Biochemist: How does a binder grip a site where acidic side chains on strands lie beside loops rich in alanine, glycine and proline? One part calls for polar partners, the other for a close nonpolar fit. The target is a cupin domain-containing protein from a Candidatus Rokubacteria bacterium, and the binder is a nanobody.

Target: MRIRVKDHVKLQADRMARIALATTERAQLDLYCVAPGQAQRPHTHGNQDKIYYVLEGQGRFTVGAETQTLEAGDATVARAGVEHGLLNEGAAPLLVLVVVTPPPPHA

Starting nanobody: QVQLQESGGGLVQAGGSLRLSCTVSGRISIRDEEGWFRQAAGKGREFVAAMTGDGDRTYHTDSVKGRFTISKDSAKNTMYLQMNSLKPEDTAVYYCAHNARKPPYTEGIGKLNWGQGTQVTVSS

The two are predicted to dock like this:
Amino acid sequence: MRIRVKDHVKLQADRMARIALATTERAQLDLYCVAPGQAQRPHTHGNQDKIYYVLEGQGRFTVGAETQTLEAGDATVARAGVEHGLLNEGAAPLLVLVVVTPPPPHA
Amino acid sequence: QVQLQESGGGLVQAGGSLRLSCTVSGRISIRDEEGWFRQAAGKGREFVAAMTGDGDRTYHTDSVKGRFTISKDSAKNTMYLQMNSLKPEDTAVYYCAHNARKPPYTEGIGKLNWGQGTQVTVSS
């Protein structure tokens, strides 16, 4: 099955959109659509790894003690127990593919 | 230094159309981001539309999708926002913005290059 990620883009005024694209027993694939000025506040998931891959735009990503600007083609990994978040400080949307493994309980 | 000038705002009846222009002066890179934002009275600035890749990809916030279209004439260094099917809730000051891709990459939204804004008022 093919997923055309661009067909799922959703840009909301109030908060970033998180769209579950696919879920298996072992992983969930999400699309984050982060309009300029929107953020996912830093947080921790105890037993889940989260992989970020930037599709479009740029964002400020915090993983543990490290804060970096990532742009299209960049990836980073927040391992279980590591605090992580992101912020779009640009003038265009930040689109991020996200893999969470194992999937969240309410996937 | 990049400078931006908006024009084309005004008073329009609900259901009407306006086209905003944003002329950009200074050095522009293909990696730069350009967009439209708006600020209603007593509210913060919110994202409306943007383009990347010299206009190859465009994005619109959900509330304006299908009604507003961002475009660019690169020969004139001018970005446009075509606003159709206007509603009273579209009333706001509209700003164009530009994000130059330069180090340090930690610059925030407050560091964008902004125009001075153009008022759009949609009467019912």

Structural biologist: Every structure and outcome here is a computed prediction, untested by experiment. Numbering runs sequentially along each chain, with no antibody scheme. Each round mutates the best nanobody so far, the parent sequence.

Biochemist: The first round is E34Q/I109D/L112G. What do those residues touch?

Structural biologist: Glu34 in CDR1 grazes target Ala91. In CDR3, Ile109 grazes target Glu89, and Leu112 rests against target Gly90 and Ala91. The variant ranks far worse, with no reliable placement on the target. Glycine may uncover that loop and aspartate may repel the glutamate, but their effects cannot be separated.

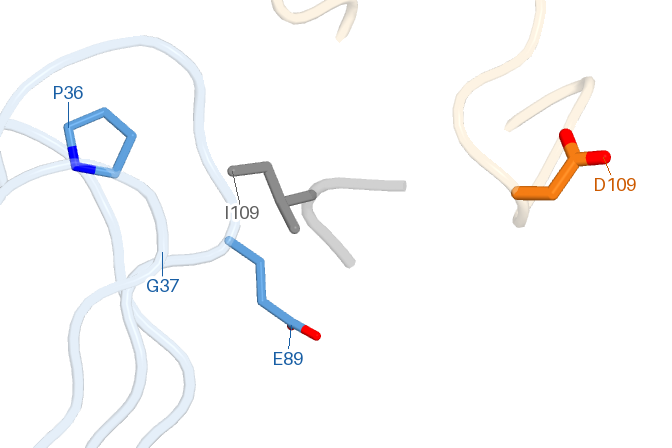
I109D overlaid on the parent's pose near target Pro36, Gly37 and Glu89, with the old side chain gray, the new one orange and target residues blue. In every panel, a dashed line is a polar contact in that particular model; the text goes by what most predictions agree on, which may be fewer bonds.

Biochemist: What about R31Y/G108E?

Structural biologist: Arg31 in CDR1 forms a salt bridge with target Glu71, while Gly108 in CDR3 has no lasting contact. Predicted binding is greatly reduced, and the pose is uncertain. Removing a positive charge and adding a negative one plausibly suits this acidic surface poorly.

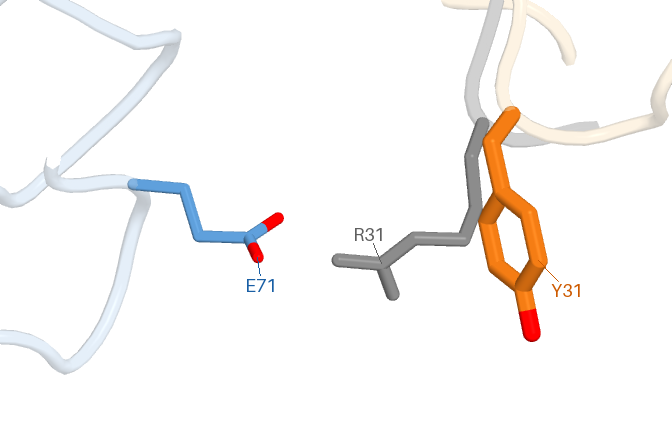
R31Y overlaid on the parent's pose beside target Glu71.

Biochemist: And E33F/Y105S/I109N?

Structural biologist: Glu33 in CDR1 lies against target Ala91 and Ala92, hydrogen-bonding to the former's backbone. In CDR3, Tyr105 meets target Thr69 through packing and a backbone hydrogen bond, and Ile109 is peripheral. The calculation strongly disfavors the set and finds no dependable pose. One possible cost is that a phenyl ring cannot replace the glutamate's hydrogen bond.

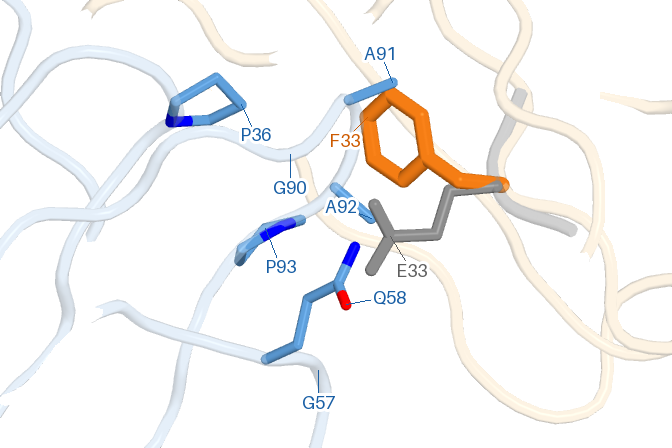
E33F overlaid on the parent's pose, with target Gln58 and Gly90 through Pro93.

Biochemist: How does E33S/T52D/Y59L fare?

Structural biologist: Besides binder Glu33, this changes two CDR2 residues. Thr52 skims target Glu56 and Ala92. Tyr59 nestles against target Leu11, Glu56, Pro93 and Leu95, and hydrogen-bonds to that glutamate. It ranks far worse, without a convincing complex. I suspect lost hydrogen bonds, plus repulsion from an acid placed near target Glu56.

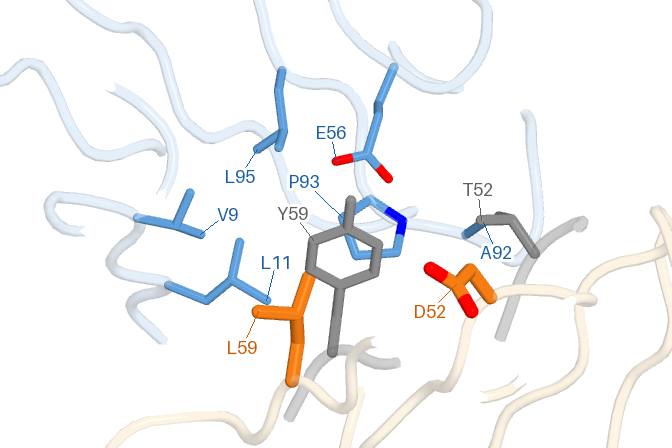
Y59L and T52D with target Leu11, Glu56, Ala92, Pro93 and Leu95.

Biochemist: What happens with G35R/Y59F/G108D?

Structural biologist: Gly35 in CDR1 just reaches target Ala91, binder Tyr59 bonds to target Glu56, and binder Gly108 is free. Predicted binding falls sharply, leaving no trustworthy pose. The missing hydroxyl could matter, but so could crowding by arginine or the added acid.

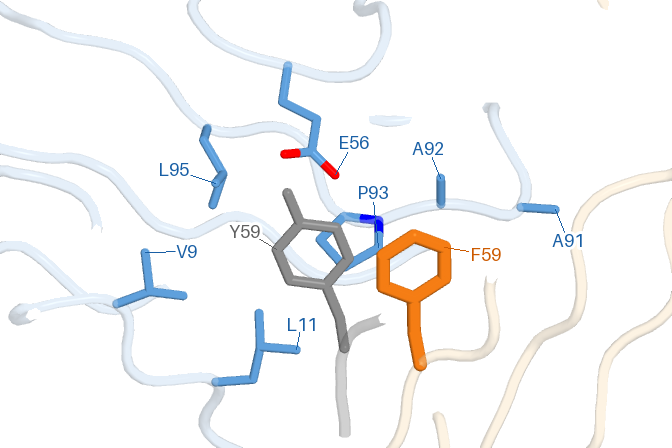
Y59F with target Leu11, Glu56, Pro93 and Leu95.

Biochemist: And R57K/Y59T?

Structural biologist: Arg57 in CDR2 makes a salt bridge to target Glu56, the partner it shares with binder Tyr59. The pair is strongly disfavored, and its placement is unresolved. Threonine is probably too short to stand in for tyrosine, though lysine's part is not isolated.

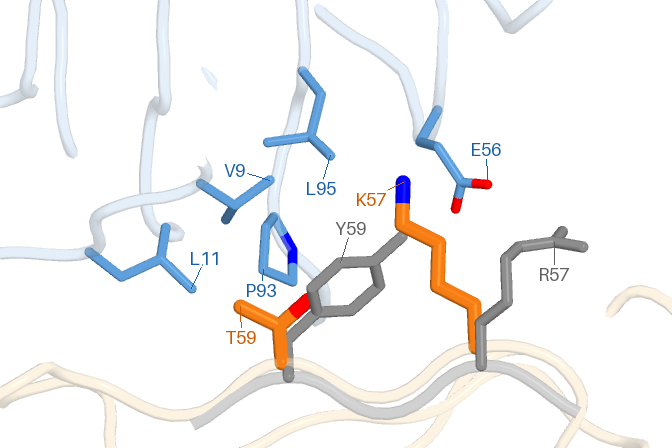
Y59T and R57K overlaid on the parent's pose near target Leu11, Glu56 and Pro93.

Biochemist: What does R31L/Y59W do?

Structural biologist: It replaces the arginine paired with target Glu71 and the tyrosine bonded to target Glu56. The design ranks worse. Binder Leu31 finds no steady partner, and framework Phe37 loses target Ala91. Binder Trp59 still hydrogen-bonds to target Glu56 and covers target Leu11, Ala92 and Pro93. A ring bearing a hydrogen-bond donor may therefore be a partial substitute.

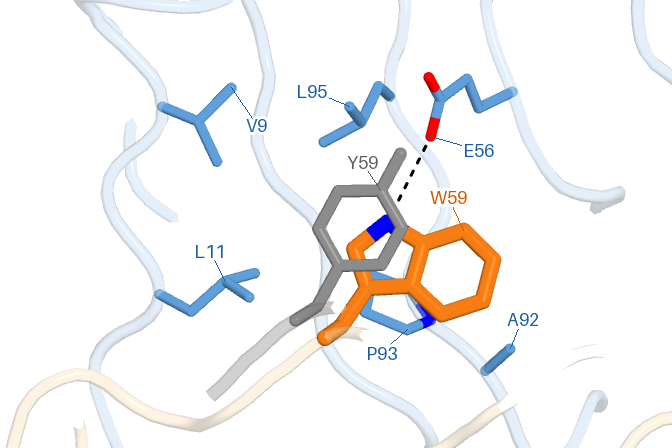
Y59W with target Leu11, Glu56, Ala92 and Pro93.

Biochemist: How about A50V/N99V/G108N?

Structural biologist: Ala50 in CDR2 sits against target Ala92. In CDR3, Asn99 brushes target Gln58, Gly90 and Ala91, and Gly108 has no partner. Predicted binding is much reduced, and no clear pose emerges. Branched valines may not fit so near the target loop.

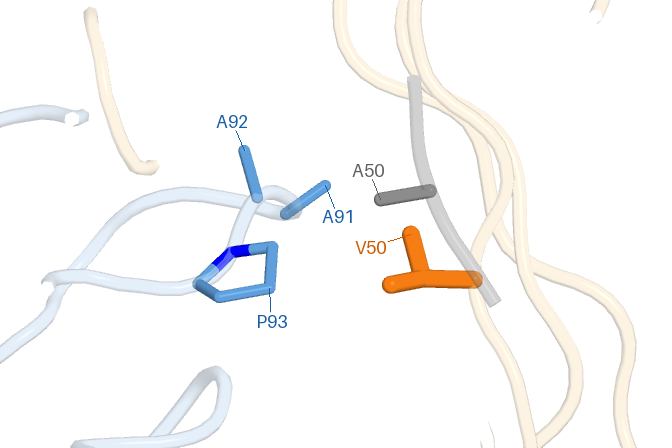
A50V with target Ala91, Ala92 and Pro93.

Biochemist: And R57D/I109V/L112F?

Structural biologist: These positions supply the salt bridge to target Glu56, a light touch on target Glu89, and the cover over target Gly90 and Ala91. The variant ranks far worse and cannot be placed reliably. Charge reversal opposite a glutamate is a likely cost, perhaps compounded by phenylalanine's bulk.

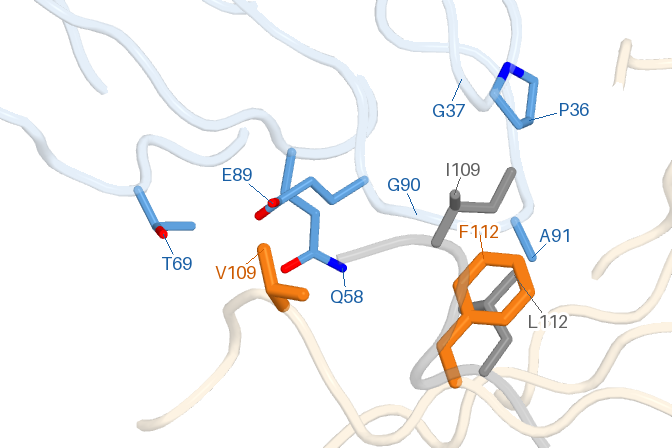
L112F and I109V with target Glu89, Gly90 and Ala91.

Biochemist: What comes of Y59R/R101K?

Structural biologist: Binder Tyr59 occupies the patch around target Pro93. Arg101 in CDR3 leans on target Gln58 and pairs with target Glu71. The calculation heavily disfavors this, offering no credible pose. A flexible, charged arginine may be a poor replacement for a ring on that largely nonpolar patch.

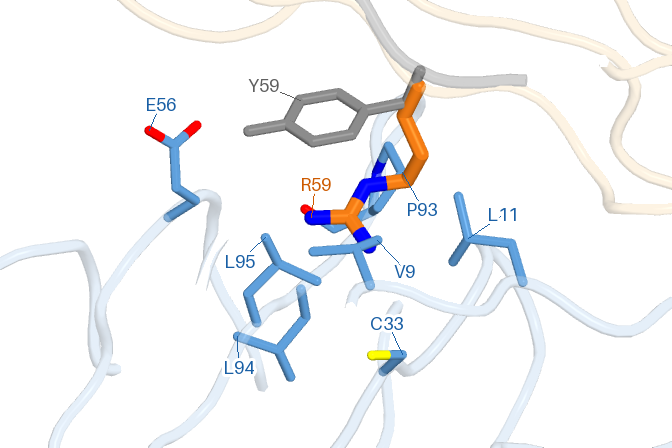
Y59R overlaid on the parent's pose near target Leu11, Glu56, Pro93 and Leu95.

Biochemist: And A50N/Y105T?

Structural biologist: The alanine touches target Ala92, and the tyrosine target Thr69. Predicted binding drops steeply, with the arrangement left uncertain. Asparagine may be too large and polar for the alanine's niche, though either mutation could be responsible.

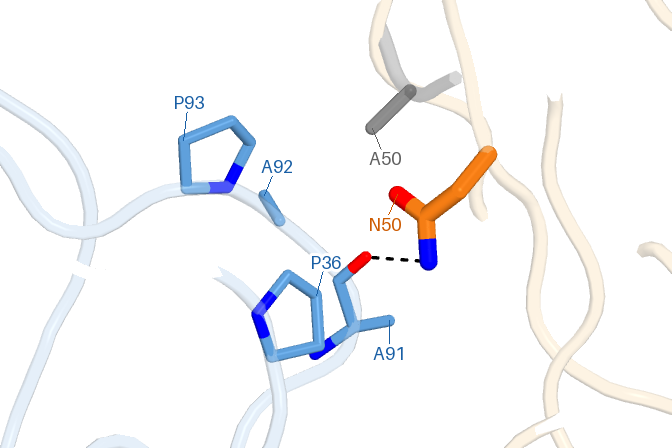
A50N with target Pro36, Ala91, Ala92 and Pro93.

Biochemist: Where does R31L/Y59V/N99V land?

Structural biologist: It alters the partners of target Glu71 and Glu56, plus the asparagine skimming target Gly90. It ranks far worse. Binder Leu31 has no stable contact, binder Val99 meets target Gly90, and binder Val59 reaches target Leu11 and Pro93 without a hydrogen bond. Binder Phe47 and Thr52 gain packing, but framework Thr61 and Asp62 lose hydrogen bonds to the backbone of target Leu11, and binder Tyr105 stops packing against target Thr69. The new packing apparently cannot repay those losses.

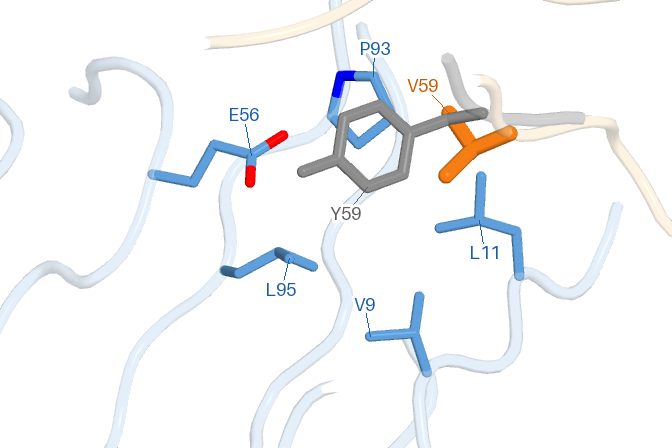
Y59V with target Leu11, Glu56, Pro93 and Leu95.

Biochemist: What about P103G/Y105G/E107T?

Structural biologist: All lie in CDR3, and of the three only Tyr105 has a steady partner, target Thr69. This ranks better and becomes the parent sequence. Neither glycine makes a lasting contact, and binder Thr107 only grazes target Thr69, so the contacts do not explain the gain. A more flexible loop or less negative charge might contribute.

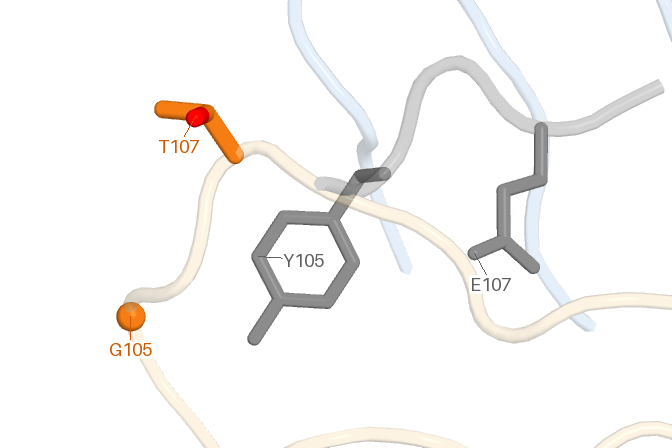
Y105G and E107T, with the previous binder overlaid on the new pose.

Biochemist: From that parent, what does R101H/P104S do?

Structural biologist: Binder Arg101 contacts target Gln58 and forms a salt bridge with target Glu71, which binder Pro104 scarcely reaches. Predicted binding is improved, and both mutations are kept. Binder His101 hydrogen-bonds to target Glu71. Binder Ser104 engages that glutamate through both backbone and side chain, and also bonds to target Asp74. Serine offers a hydroxyl and a backbone NH that proline lacks, which may suit these carboxylates, but the credit belongs to the pair.

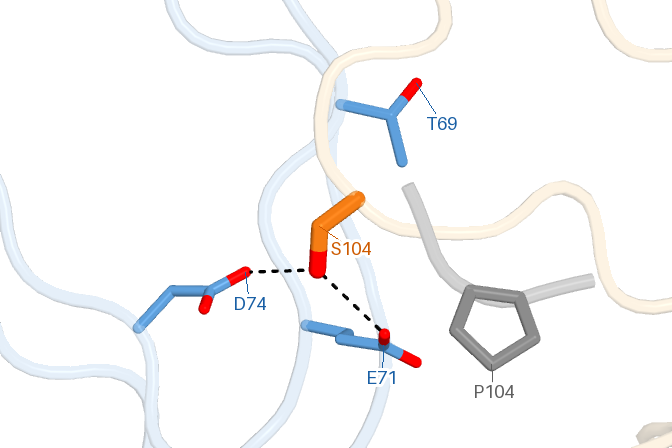
P104S near target Thr69, Glu71 and Asp74, with the previous binder overlaid on the new pose.

Biochemist: And E33L/G105N/I109Q?

Structural biologist: In this parent, binder Glu33 bonds to the backbones of target Ala91 and Ala92. Binder Gly105 now pairs backbone to backbone with target Thr69, and binder Ile109 brushes target Arg60 and Glu89. The set is strongly disfavored by the calculation. Leucine keeps only packing against target Ala92, and asparagine has no steady contact. Glutamine picks up target Gln58 and Thr69, but binder Ser104 loses its bonds to target Glu71, and binder Thr106 loses a backbone bond to target Thr69. Binder Arg57 also nears the like-charged target Lys6. Both CDR1 and CDR3 seem to lose polar anchoring.

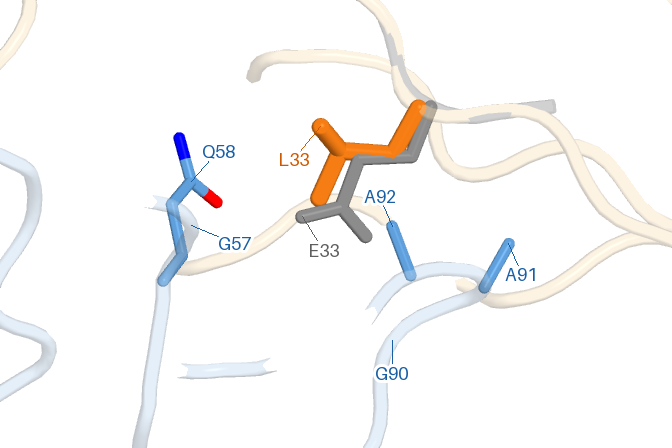
E33L with target Gln58, Gly90, Ala91 and Ala92.

Biochemist: How does Y59R/K102A compare?

Structural biologist: Here binder Tyr59 rests on target Pro93, and Lys102 in CDR3 lightly touches target Gln58. It ranks far worse, with no dependable pose. Losing the ring is again a plausible cause, though again it is not the only change.

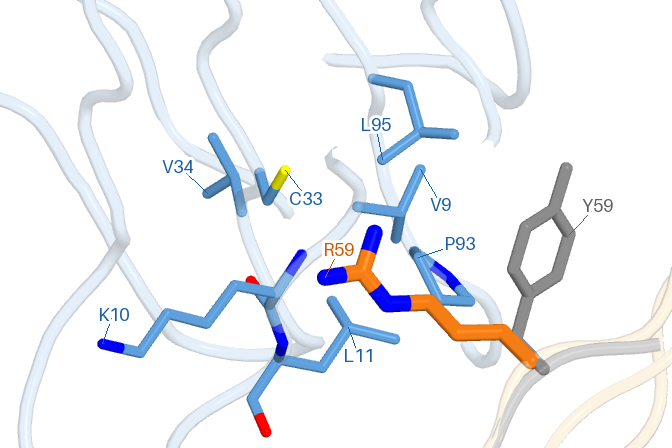
Y59R overlaid on the parent's pose near target Lys10, Leu11, Pro93 and Leu95.

Biochemist: What about I30A/R57K/T58I?

Structural biologist: Binder Arg57 pairs with target Glu56, while Ile30 in CDR1 and Thr58 in CDR2 have no steady partners. The calculation favors this, and all three enter the parent sequence. Binder Lys57 lies against target Glu56 without the salt bridge, and the other two stay unengaged. Elsewhere, binder Tyr59 gains packing with target Ala92, and the backbone of binder Gly110 bonds to target Glu89, so the benefit may be indirect. Since lysine is tolerated here, threonine looks the likelier problem in R57K/Y59T, although the parents differ.

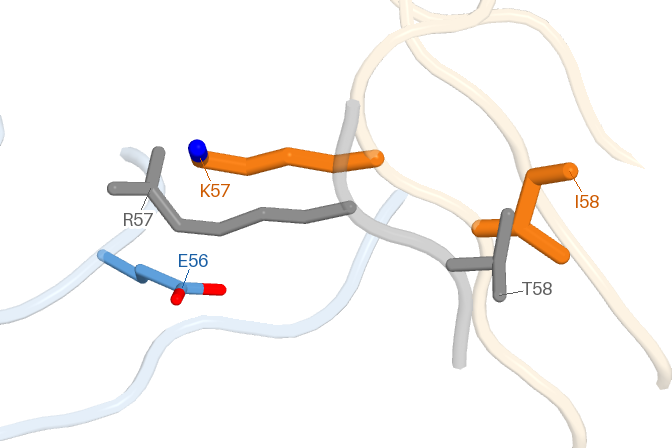
R57K and T58I with target Glu56.

Biochemist: And A50Y/T106G?

Structural biologist: Binder Ala50 abuts target Ala92, and Thr106 in CDR3 holds target Thr69 through backbone and side-chain hydrogen bonds. Predicted binding is greatly reduced, and the complex is poorly defined. Tyrosine probably overfills the alanine's space, as valine and asparagine may have, while glycine removes a bonding hydroxyl.

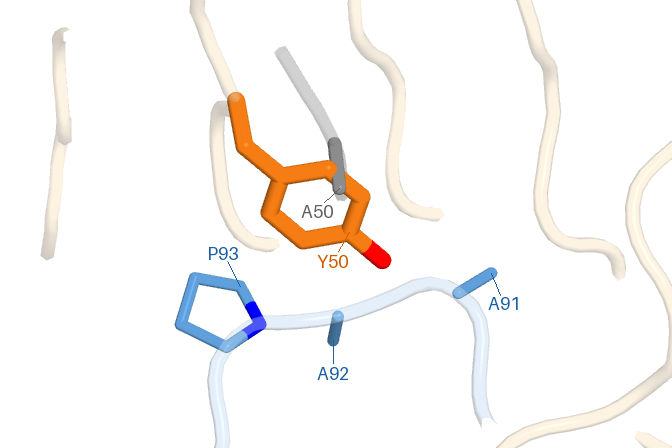
A50Y with target Ala91, Ala92 and Pro93.

Biochemist: Which design ranks best overall?

Structural biologist: The one carrying I30A/R57K/T58I/R101H/P103G/P104S/Y105G/E107T. It ranks far better than the start, and its interface is predicted with confidence.

Its sequence: QVQLQESGGGLVQAGGSLRLSCTVSGRISARDEEGWFRQAAGKGREFVAAMTGDGDKIYHTDSVKGRFTISKDSAKNTMYLQMNSLKPEDTAVYYCAHNAHKGSGTTGIGKLNWGQGTQVTVSS

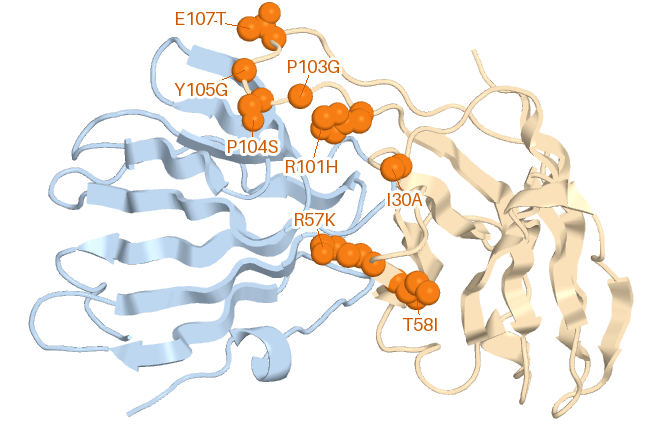
The final complex, with the target pale blue, the binder pale orange and side chains that differ from the start as orange spheres.

Biochemist: So what does this target want from a binder?

Structural biologist: The predictions favor a close fit over the target's alanine- and proline-rich loops. On the binder, that means aromatic Phe37 and Phe47, small Ala50 and aliphatic Leu112, with Glu33 accepting hydrogen bonds from the target backbone. Framework Thr61 and Asp62 hold the backbone of target Leu11. Binder position 59 appears to want a ring with a donor, preferably tyrosine, to cover target Pro93 and reach target Glu56.

Along the strands, they favor positive or hydrogen-donating partners: binder Arg31, His101 and Ser104 around target Glu71, and lysine or arginine at binder position 57. They also favor a CDR3 of small residues whose backbone can bond to target Thr69, Arg60 and Glu89, helped by the hydroxyl of binder Thr106.

They disfavor designs that add acids near the target's glutamates, enlarge binder Ala50, or replace binder Arg31, Glu33, Tyr59 or Leu112. Because the mutations always come in groups, each single-position preference remains an inference.